Nanobody mutations against a Stygiolobus DUF2226 protein

The target is a DUF2226 domain-containing protein from Stygiolobus.

Target sequence: MVELKNDERIFRFVMKFIELREKLGDNLIKVTLEENKNEIVVYVRDKVDFTIDSVKFKSIKEELKEKLTQINGVRKVIFEENKVKVFVDKIYPELFETVSVTVYEIGKEFGEEIEWEIEEIT

Starting nanobody, numbered sequentially rather than by an antibody scheme: QVQLQESGGGLVQAGGSLRLSCAASGTFSFIYSMGWYRQAPGKERELVASIISGDSTNYADSVKGRFTISRDNAKNTVYLQMNSLKPEDTAVYYCAVFALFLDGPLEIIDYWGQGTQVTVSS

A model of the two together, with the target as the first chain:
């Protein structure tokens, strides 16, 4: 049995999570404590327009846009409800695999299953 | 990840009783708290009762003396015994679990059931 009263750091972390859930509602995905910096990282769906001291925000949509647009051949990224659309010059196996792996790795980091599709730009 | 299985809702006459049940399963290091929230049409979701590791309980004032929360730690199951039900108790009741993950960075995620309808007729 874990003695929560013997781990004041966990108690404070849980209290912070409850506060963040109230403030962020459905935008909140999860919260982590980065032990080497004692920094709270808050994972959200859409970026927020405010800051909180000692809190770092990560947005799944911003990470997808940033990482995917850096792939050679990707021209734009559009978000539609529950899906990310990736527009490319030409679809070929290596490009498809790179996009697929990138989406998978971001999904793994956030603990989310990401639906996506790829299209050639007309 | 954590899966929740809720049961026990339904239709009951005022003054009657119902017992809600919610079982948590899956991969987690520690469940910090389990509890029940409710939401009536047009109202915000509110805490009904929660039980925190170490057996601390918390109740909304409107249900004290009528509702009892309990937990079977071996089964990771929480129960809400609802007695002396009133029409004002009519709502969708949601099981909520706050789970901690200790593999790597300390991580917290909340999980919510699909909800179970409780209807108290006058």

Every gain, loss and lack of effect described here, like every structure, is computed rather than measured.

The starting nanobody is the initial reference, and the first candidate carries L106E. Leu106, in CDR3, rests against target Phe13 and Leu33 and shares a backbone hydrogen bond with Leu33. The mutation is predicted to be strongly deleterious. No reliable binding geometry emerges, but a likely cause is the cost of pressing a charged carboxylate against hydrophobic side chains.

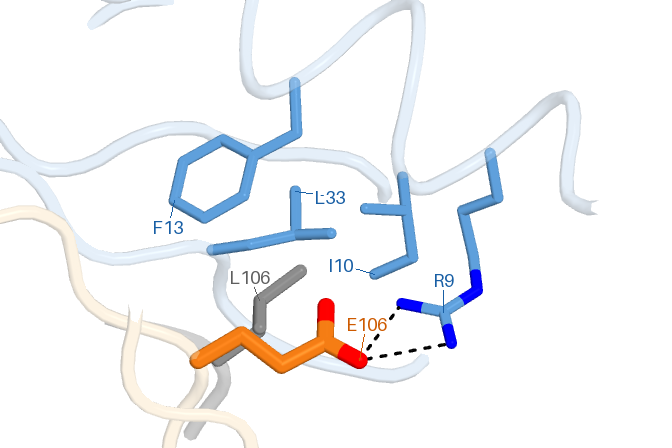
L106E beside target Arg9, Ile10, Phe13 and Leu33, with the old side chain in gray, the new one in orange and target residues in blue. Throughout, dashed lines are the polar contacts of just the one model drawn; the description keeps to bonds found in a majority of the models.

I108F changes a CDR3 isoleucine that touches Phe13, Val14 and Phe17 on a target helix and Val31 on a target strand, where it also forms a main-chain hydrogen bond. The predicted effect is severely deleterious, and the nanobody cannot be placed with confidence. Phenylalanine is still hydrophobic, so the trouble is probably fitting a larger, rigid ring between helix and strand.

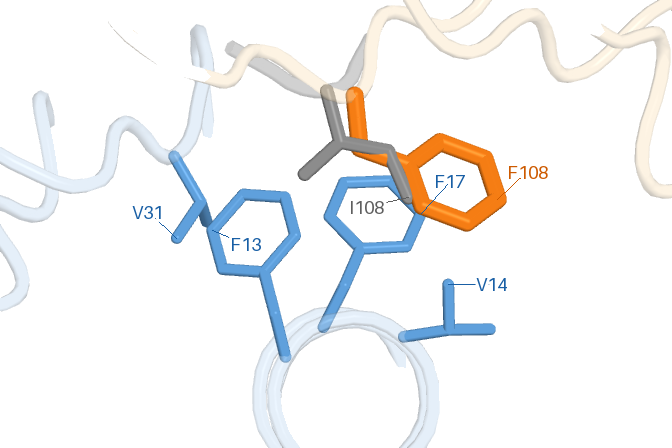
I108F among target Phe13, Val14, Phe17 and Val31.

F30L/L106N alters CDR1 Phe30, which contacts target Leu4, together with Leu106, which lies on target Phe13 and Leu33. This pair is predicted to be highly deleterious and gives no dependable complex. A polar asparagine may suit that hydrophobic patch poorly, although the two mutations cannot be judged separately.

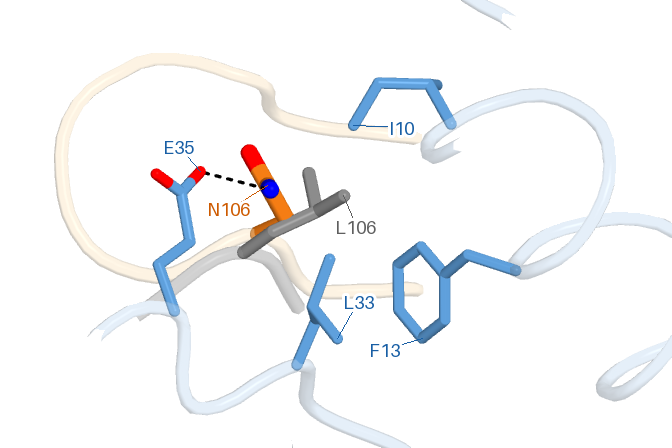
L106N with target Ile10, Phe13, Leu33 and Glu35.

F30W/I108F enlarges both Phe30, next to target Leu4, and Ile108, between the target helix and Val31. The prediction is again strongly deleterious, with the binding mode unresolved. I108F produces a large loss by itself, so this candidate says little about tryptophan at position 30.

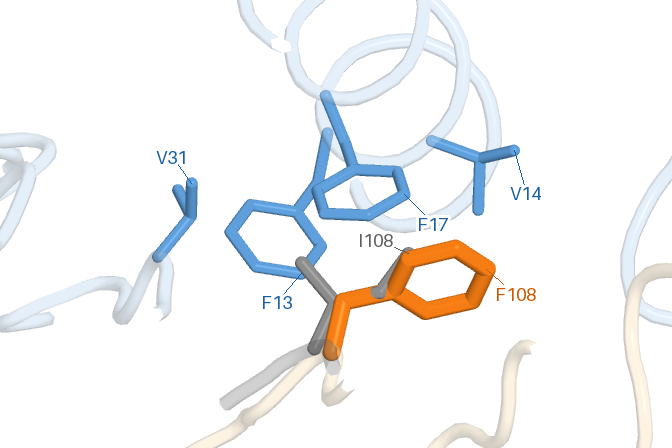
The I108F part of the pair, with target Phe13, Val14, Phe17 and Val31.

F98N replaces a CDR3 ring that leans on Phe17 and Ile18 of the target helix. It is predicted to be deleterious. The resulting complex is too uncertain to interpret, but a small polar amide presumably cannot cover the nonpolar surface that the ring does.

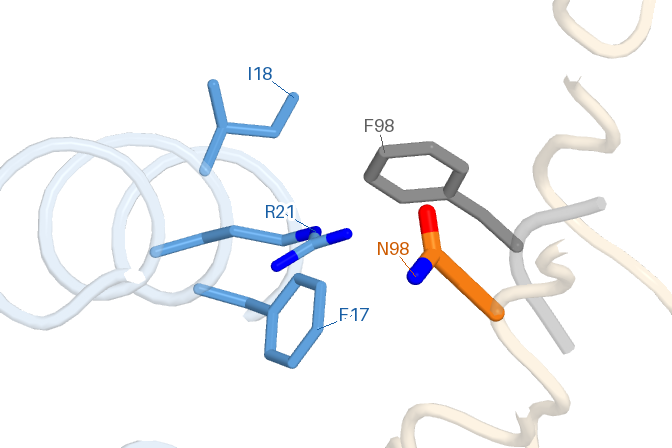
F98N near target Phe17, Ile18 and Arg21.

I52Q falls in CDR2, where Ile52 has no consistent contact with the target. The mutation is predicted to be neutral and is not carried forward. Gln52 finds no lasting partner either, which probably explains the indifference. Elsewhere, binder Phe30 trades its contact with target Leu4 for one with Met1.

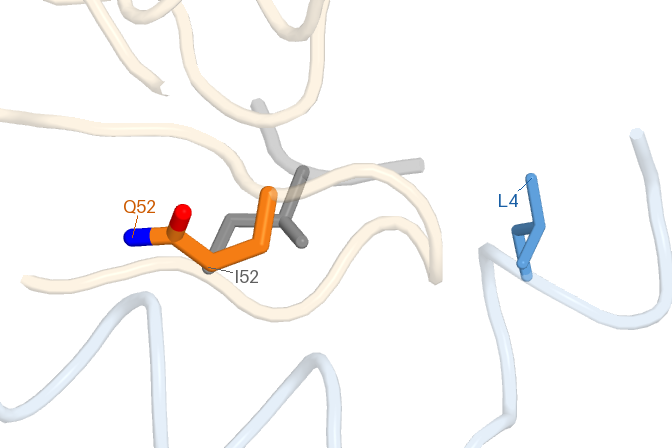
I52Q shown with target Leu4.

L106I swaps the leucine on target Phe13 and Leu33 for its isomer, moving the branch point closer to the backbone. This is predicted to be beneficial, and the candidate becomes the reference. Ile106 keeps the packing and backbone hydrogen bond with Leu33 but leaves Phe13, while binder Ser53 gains contact with target Lys5. A beta-branched residue may favor the extended backbone that pairs with the target strand, though the contacts alone do not explain the gain.

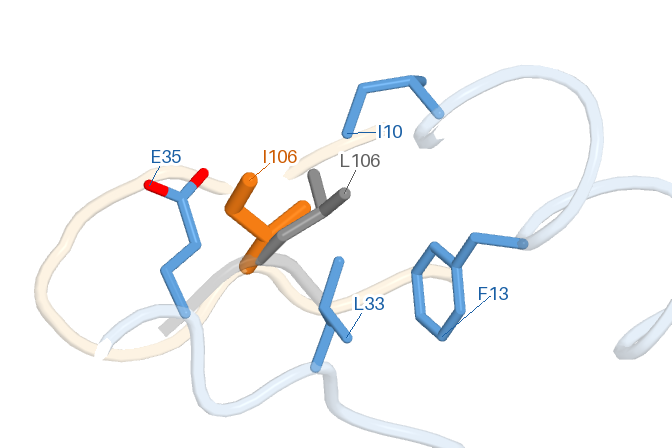
L106I beside target Ile10, Phe13, Leu33 and Glu35.

I108F is next made on the L106I reference, in which Ile108 still sits among target Phe13, Val14, Phe17 and Val31. It is predicted to be strongly deleterious here too, and yields no trustworthy arrangement of the two proteins. The change at position 106 apparently makes no extra room for a ring.

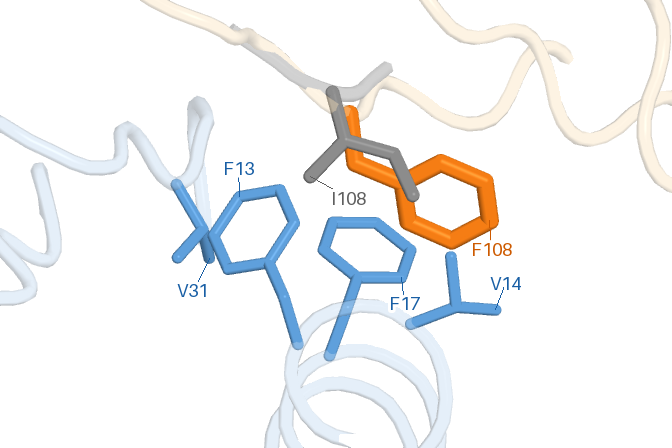
I108F in the L106I background, with target Phe13, Val14, Phe17 and Val31.

E107R reverses the charge of a CDR3 glutamate that lies across target Lys30 and Thr32 and forms a salt bridge with the lysine. A large deleterious effect is predicted, and the nanobody's placement becomes uncertain. Arginine would replace an attraction to Lys30 with a repulsion, which plausibly accounts for the loss.

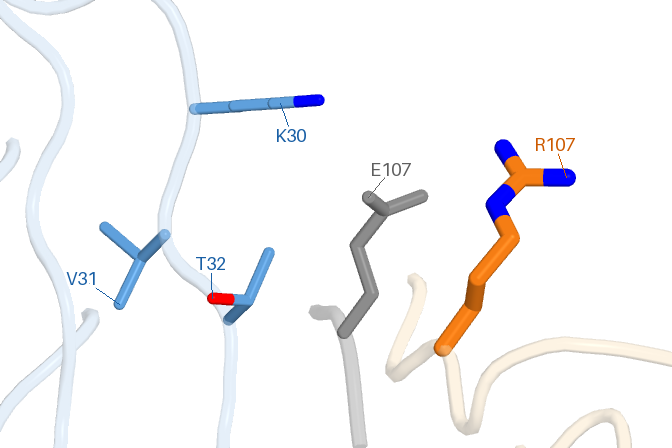
E107R alongside target Lys30, Val31 and Thr32.

I52Y/P105E combines mutations at Ile52, which only grazes target Phe11, and CDR3 Pro105, which contacts target Glu34. Together they are predicted to be severely deleterious, leaving no credible complex to inspect. Removing proline may loosen the loop, and the new glutamate may repel Glu34, but the bulky tyrosine could also contribute.

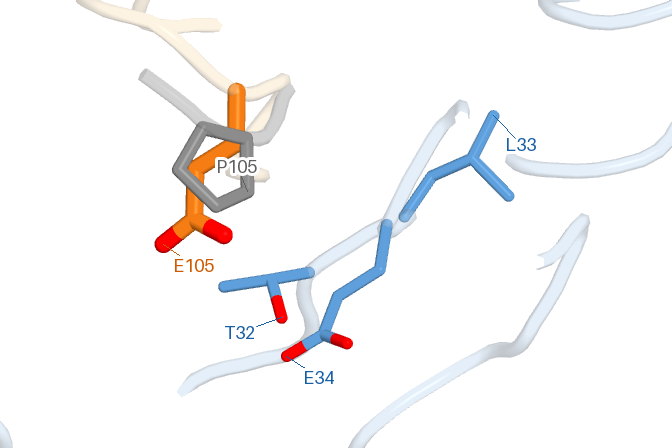
P105E with target Thr32, Leu33 and Glu34.

D110W replaces the CDR3 aspartate that touches target Phe17 and pairs its charge with target Arg21. The mutation is predicted to be highly deleterious. No well-defined binding mode results. Tryptophan cannot keep the salt bridge, and its bulky ring may be hard to accommodate while offering nothing in return.

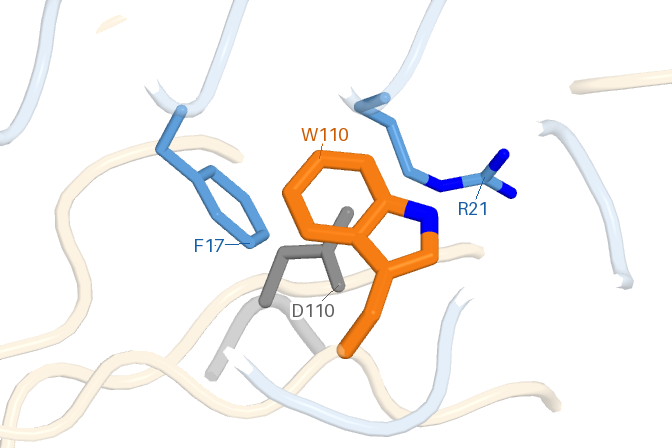
D110W next to target Phe17 and Arg21.

D110R puts a long, positive side chain in place of the same aspartate, the partner of target Phe17 and Arg21. The predicted effect is beneficial, making L106I/D110R the reference. The nanobody settles into a shifted position. Arg110 donates hydrogen bonds to the backbone of target loop residues Asp26 and Leu28, and its own main chain bonds to that of target Ile29. Binder Ser33 now hydrogen bonds to Arg21, and framework Tyr37 contacts and hydrogen bonds to Asp26. In exchange, binder Tyr32, Ser53 and Phe98 lose contact with target Ile10, Lys5 and Ile18, respectively. Arginine's reach and its suitability for backbone carbonyls seem to support a polar network that outweighs the lost salt bridge.

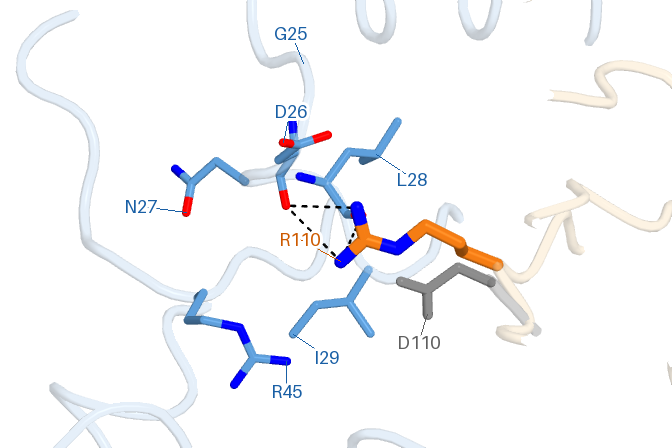
D110R, with the old binder laid onto the new pose, near target Gly25, Asp26, Asn27, Leu28, Ile29 and Arg45.

E107G removes the side chain of Glu107, which in this reference rests on target Thr32 and hydrogen bonds to it. The change is predicted to be strongly deleterious. Gly107 makes only glancing contact with target Phe13, Val31 and Thr32. Besides giving up the hydrogen bond, glycine probably makes this strand-pairing stretch of CDR3 too flexible.

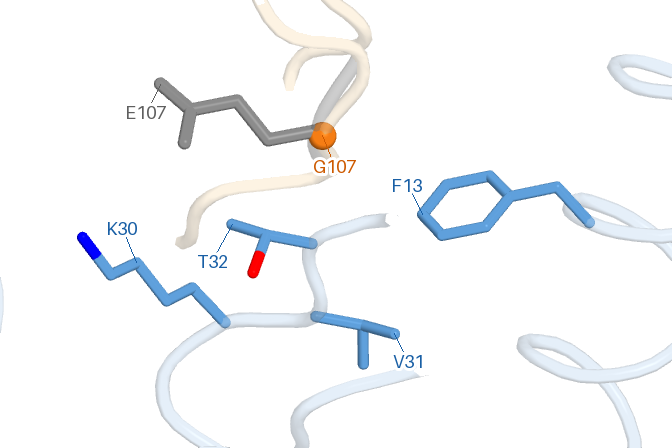
E107G with target Phe13, Lys30, Val31 and Thr32.

Y32F/F98Y removes a hydroxyl from CDR1 Tyr32, which touches target Val14, and adds one to Phe98, now lying against target Phe17, Arg21 and Leu28. The pair is predicted to be beneficial, and both mutations join the reference. Phe32 reaches Phe17 as well as Val14. Tyr98 keeps the old ring's contacts and adds a hydrogen bond to the Leu28 backbone. Binder Arg110 also gains packing against target Ile29 and a salt bridge with target Glu112. Each ring plausibly matches its surroundings better, one wholly nonpolar and the other reaching a polar backbone group, but neither mutation can be credited alone.

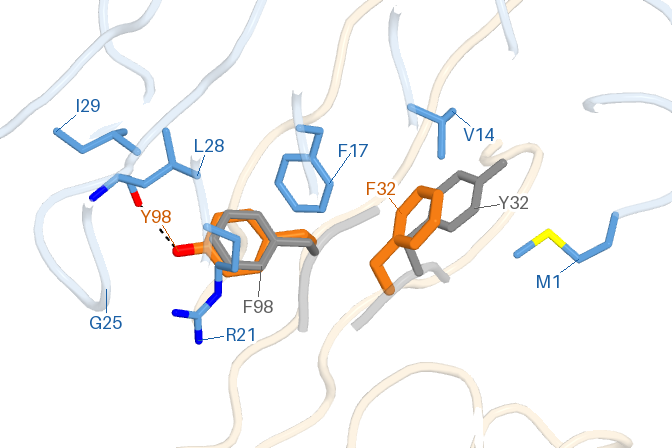
Y32F and F98Y with target residues including Val14, Phe17, Arg21 and Leu28.

S53R lengthens a CDR2 serine that just brushes target Met1. It is predicted to be neutral, and the reference keeps serine. Arg53 forms no persistent contact, so the added charge probably stays in solvent.

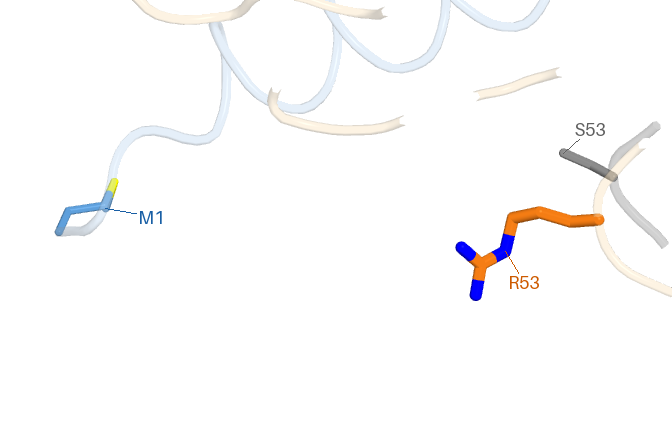
S53R shown with target Met1.

I52S/R110Q changes Ile52, which has no stable target partner, and Arg110, which engages target Asp26, Leu28, Ile29 and Glu112. The prediction for this candidate is deleterious. Gln110 retains the packing and main-chain bond with Ile29 but loses the loop hydrogen bonds and the salt bridge, while Ser52 remains unengaged. The shorter, uncharged glutamine is the likelier cause, though it is not tested alone.

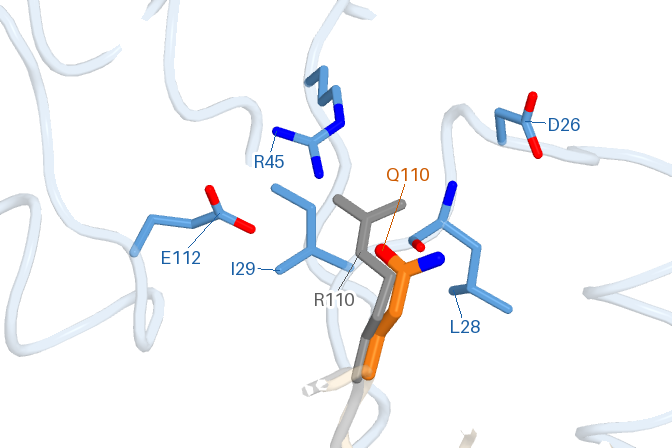
R110Q near target Asp26, Leu28, Ile29, Arg45 and Glu112.

I106L restores the original leucine where Ile106 now contacts both Phe13 and Leu33 of the target. The reversion is predicted to be neutral, so isoleucine stays. Leu106 keeps those contacts and the backbone bond to Leu33 and also reaches target Arg9 and Ile10, while binder Glu107 loses its hydrogen bond to target Thr32. These changes may cancel, and isoleucine's earlier advantage seems to depend on the surrounding sequence and pose.

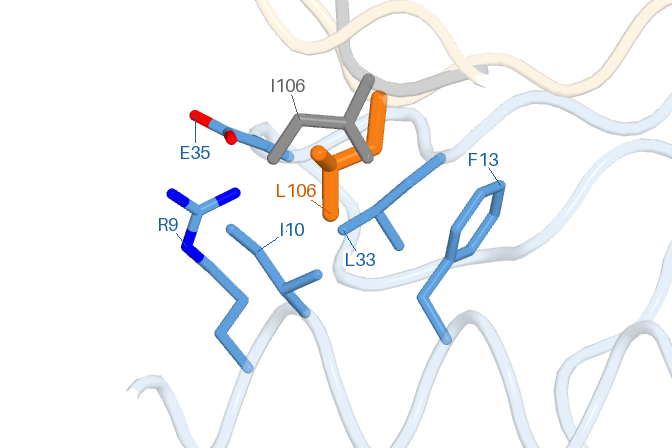
I106L beside target Arg9, Ile10, Phe13, Leu33 and Glu35.

L100Y replaces a CDR3 leucine nestled against target Leu4 and Phe13. A strongly deleterious effect is predicted. Tyr100 leaves both partners for target Val14. Binder Phe32 and Ile106 pick up target Ile18 and Ile10, respectively, and the hydrogen bond from binder Glu107 to target Thr32 disappears. The larger ring probably does not fit the leucine's niche and disturbs the neighboring interface.

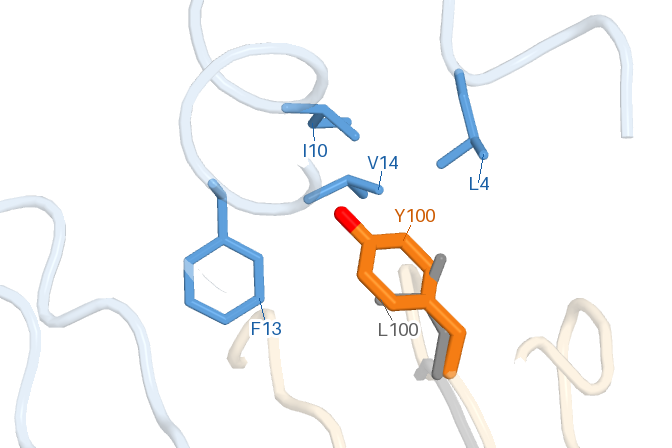
L100Y among target Leu4, Ile10, Phe13 and Val14.

The best design overall is Y32F/F98Y/L106I/D110R. Together these mutations are predicted to be strongly beneficial relative to the starting nanobody, with moderate confidence in the modelled interface.

Final sequence: QVQLQESGGGLVQAGGSLRLSCAASGTFSFIFSMGWYRQAPGKERELVASIISGDSTNYADSVKGRFTISRDNAKNTVYLQMNSLKPEDTAVYYCAVYALFLDGPIEIIRYWGQGTQVTVSS

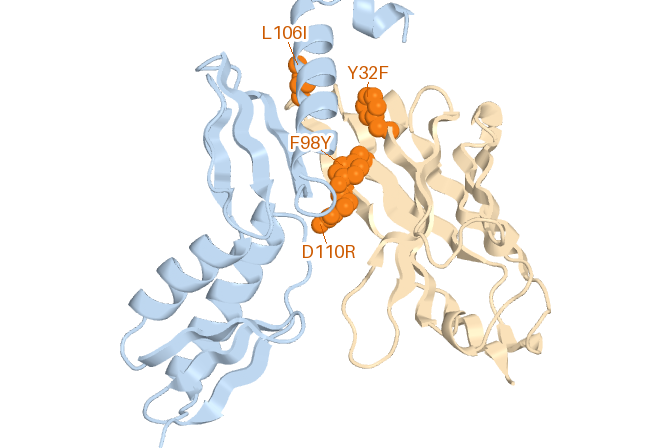
The final complex, with the target in pale blue, the nanobody in pale orange and side chains that differ from the start as orange spheres.

The predictions favor a binder whose CDR3 runs along the target strand, with the backbone at positions 106, 108 and 110 bonded to target Leu33, Val31 and Ile29. Aliphatic side chains cover the adjoining hydrophobic surface around target Phe13 and Phe17: leucine at 100, isoleucine or leucine at 106, and isoleucine at 108. Glutamate is favored at 107, facing target Thr32. Phenylalanine at 32 and tyrosine at 98 are favored as a pair, both lying on the helix while the tyrosine also bonds to the target loop. At 110 the preference is for arginine, which reaches that loop's backbone and target Glu112, with framework Tyr37 supporting it at target Asp26.

The predictions disfavor the aromatic replacements tried at binder positions 100, 108 and 110, glutamate and possibly other polar residues at 106, arginine or glycine at 107, and a small polar residue at 98. Single mutations at CDR2 positions 52 and 53 make little predicted difference, consistent with an interface carried mainly by CDR3.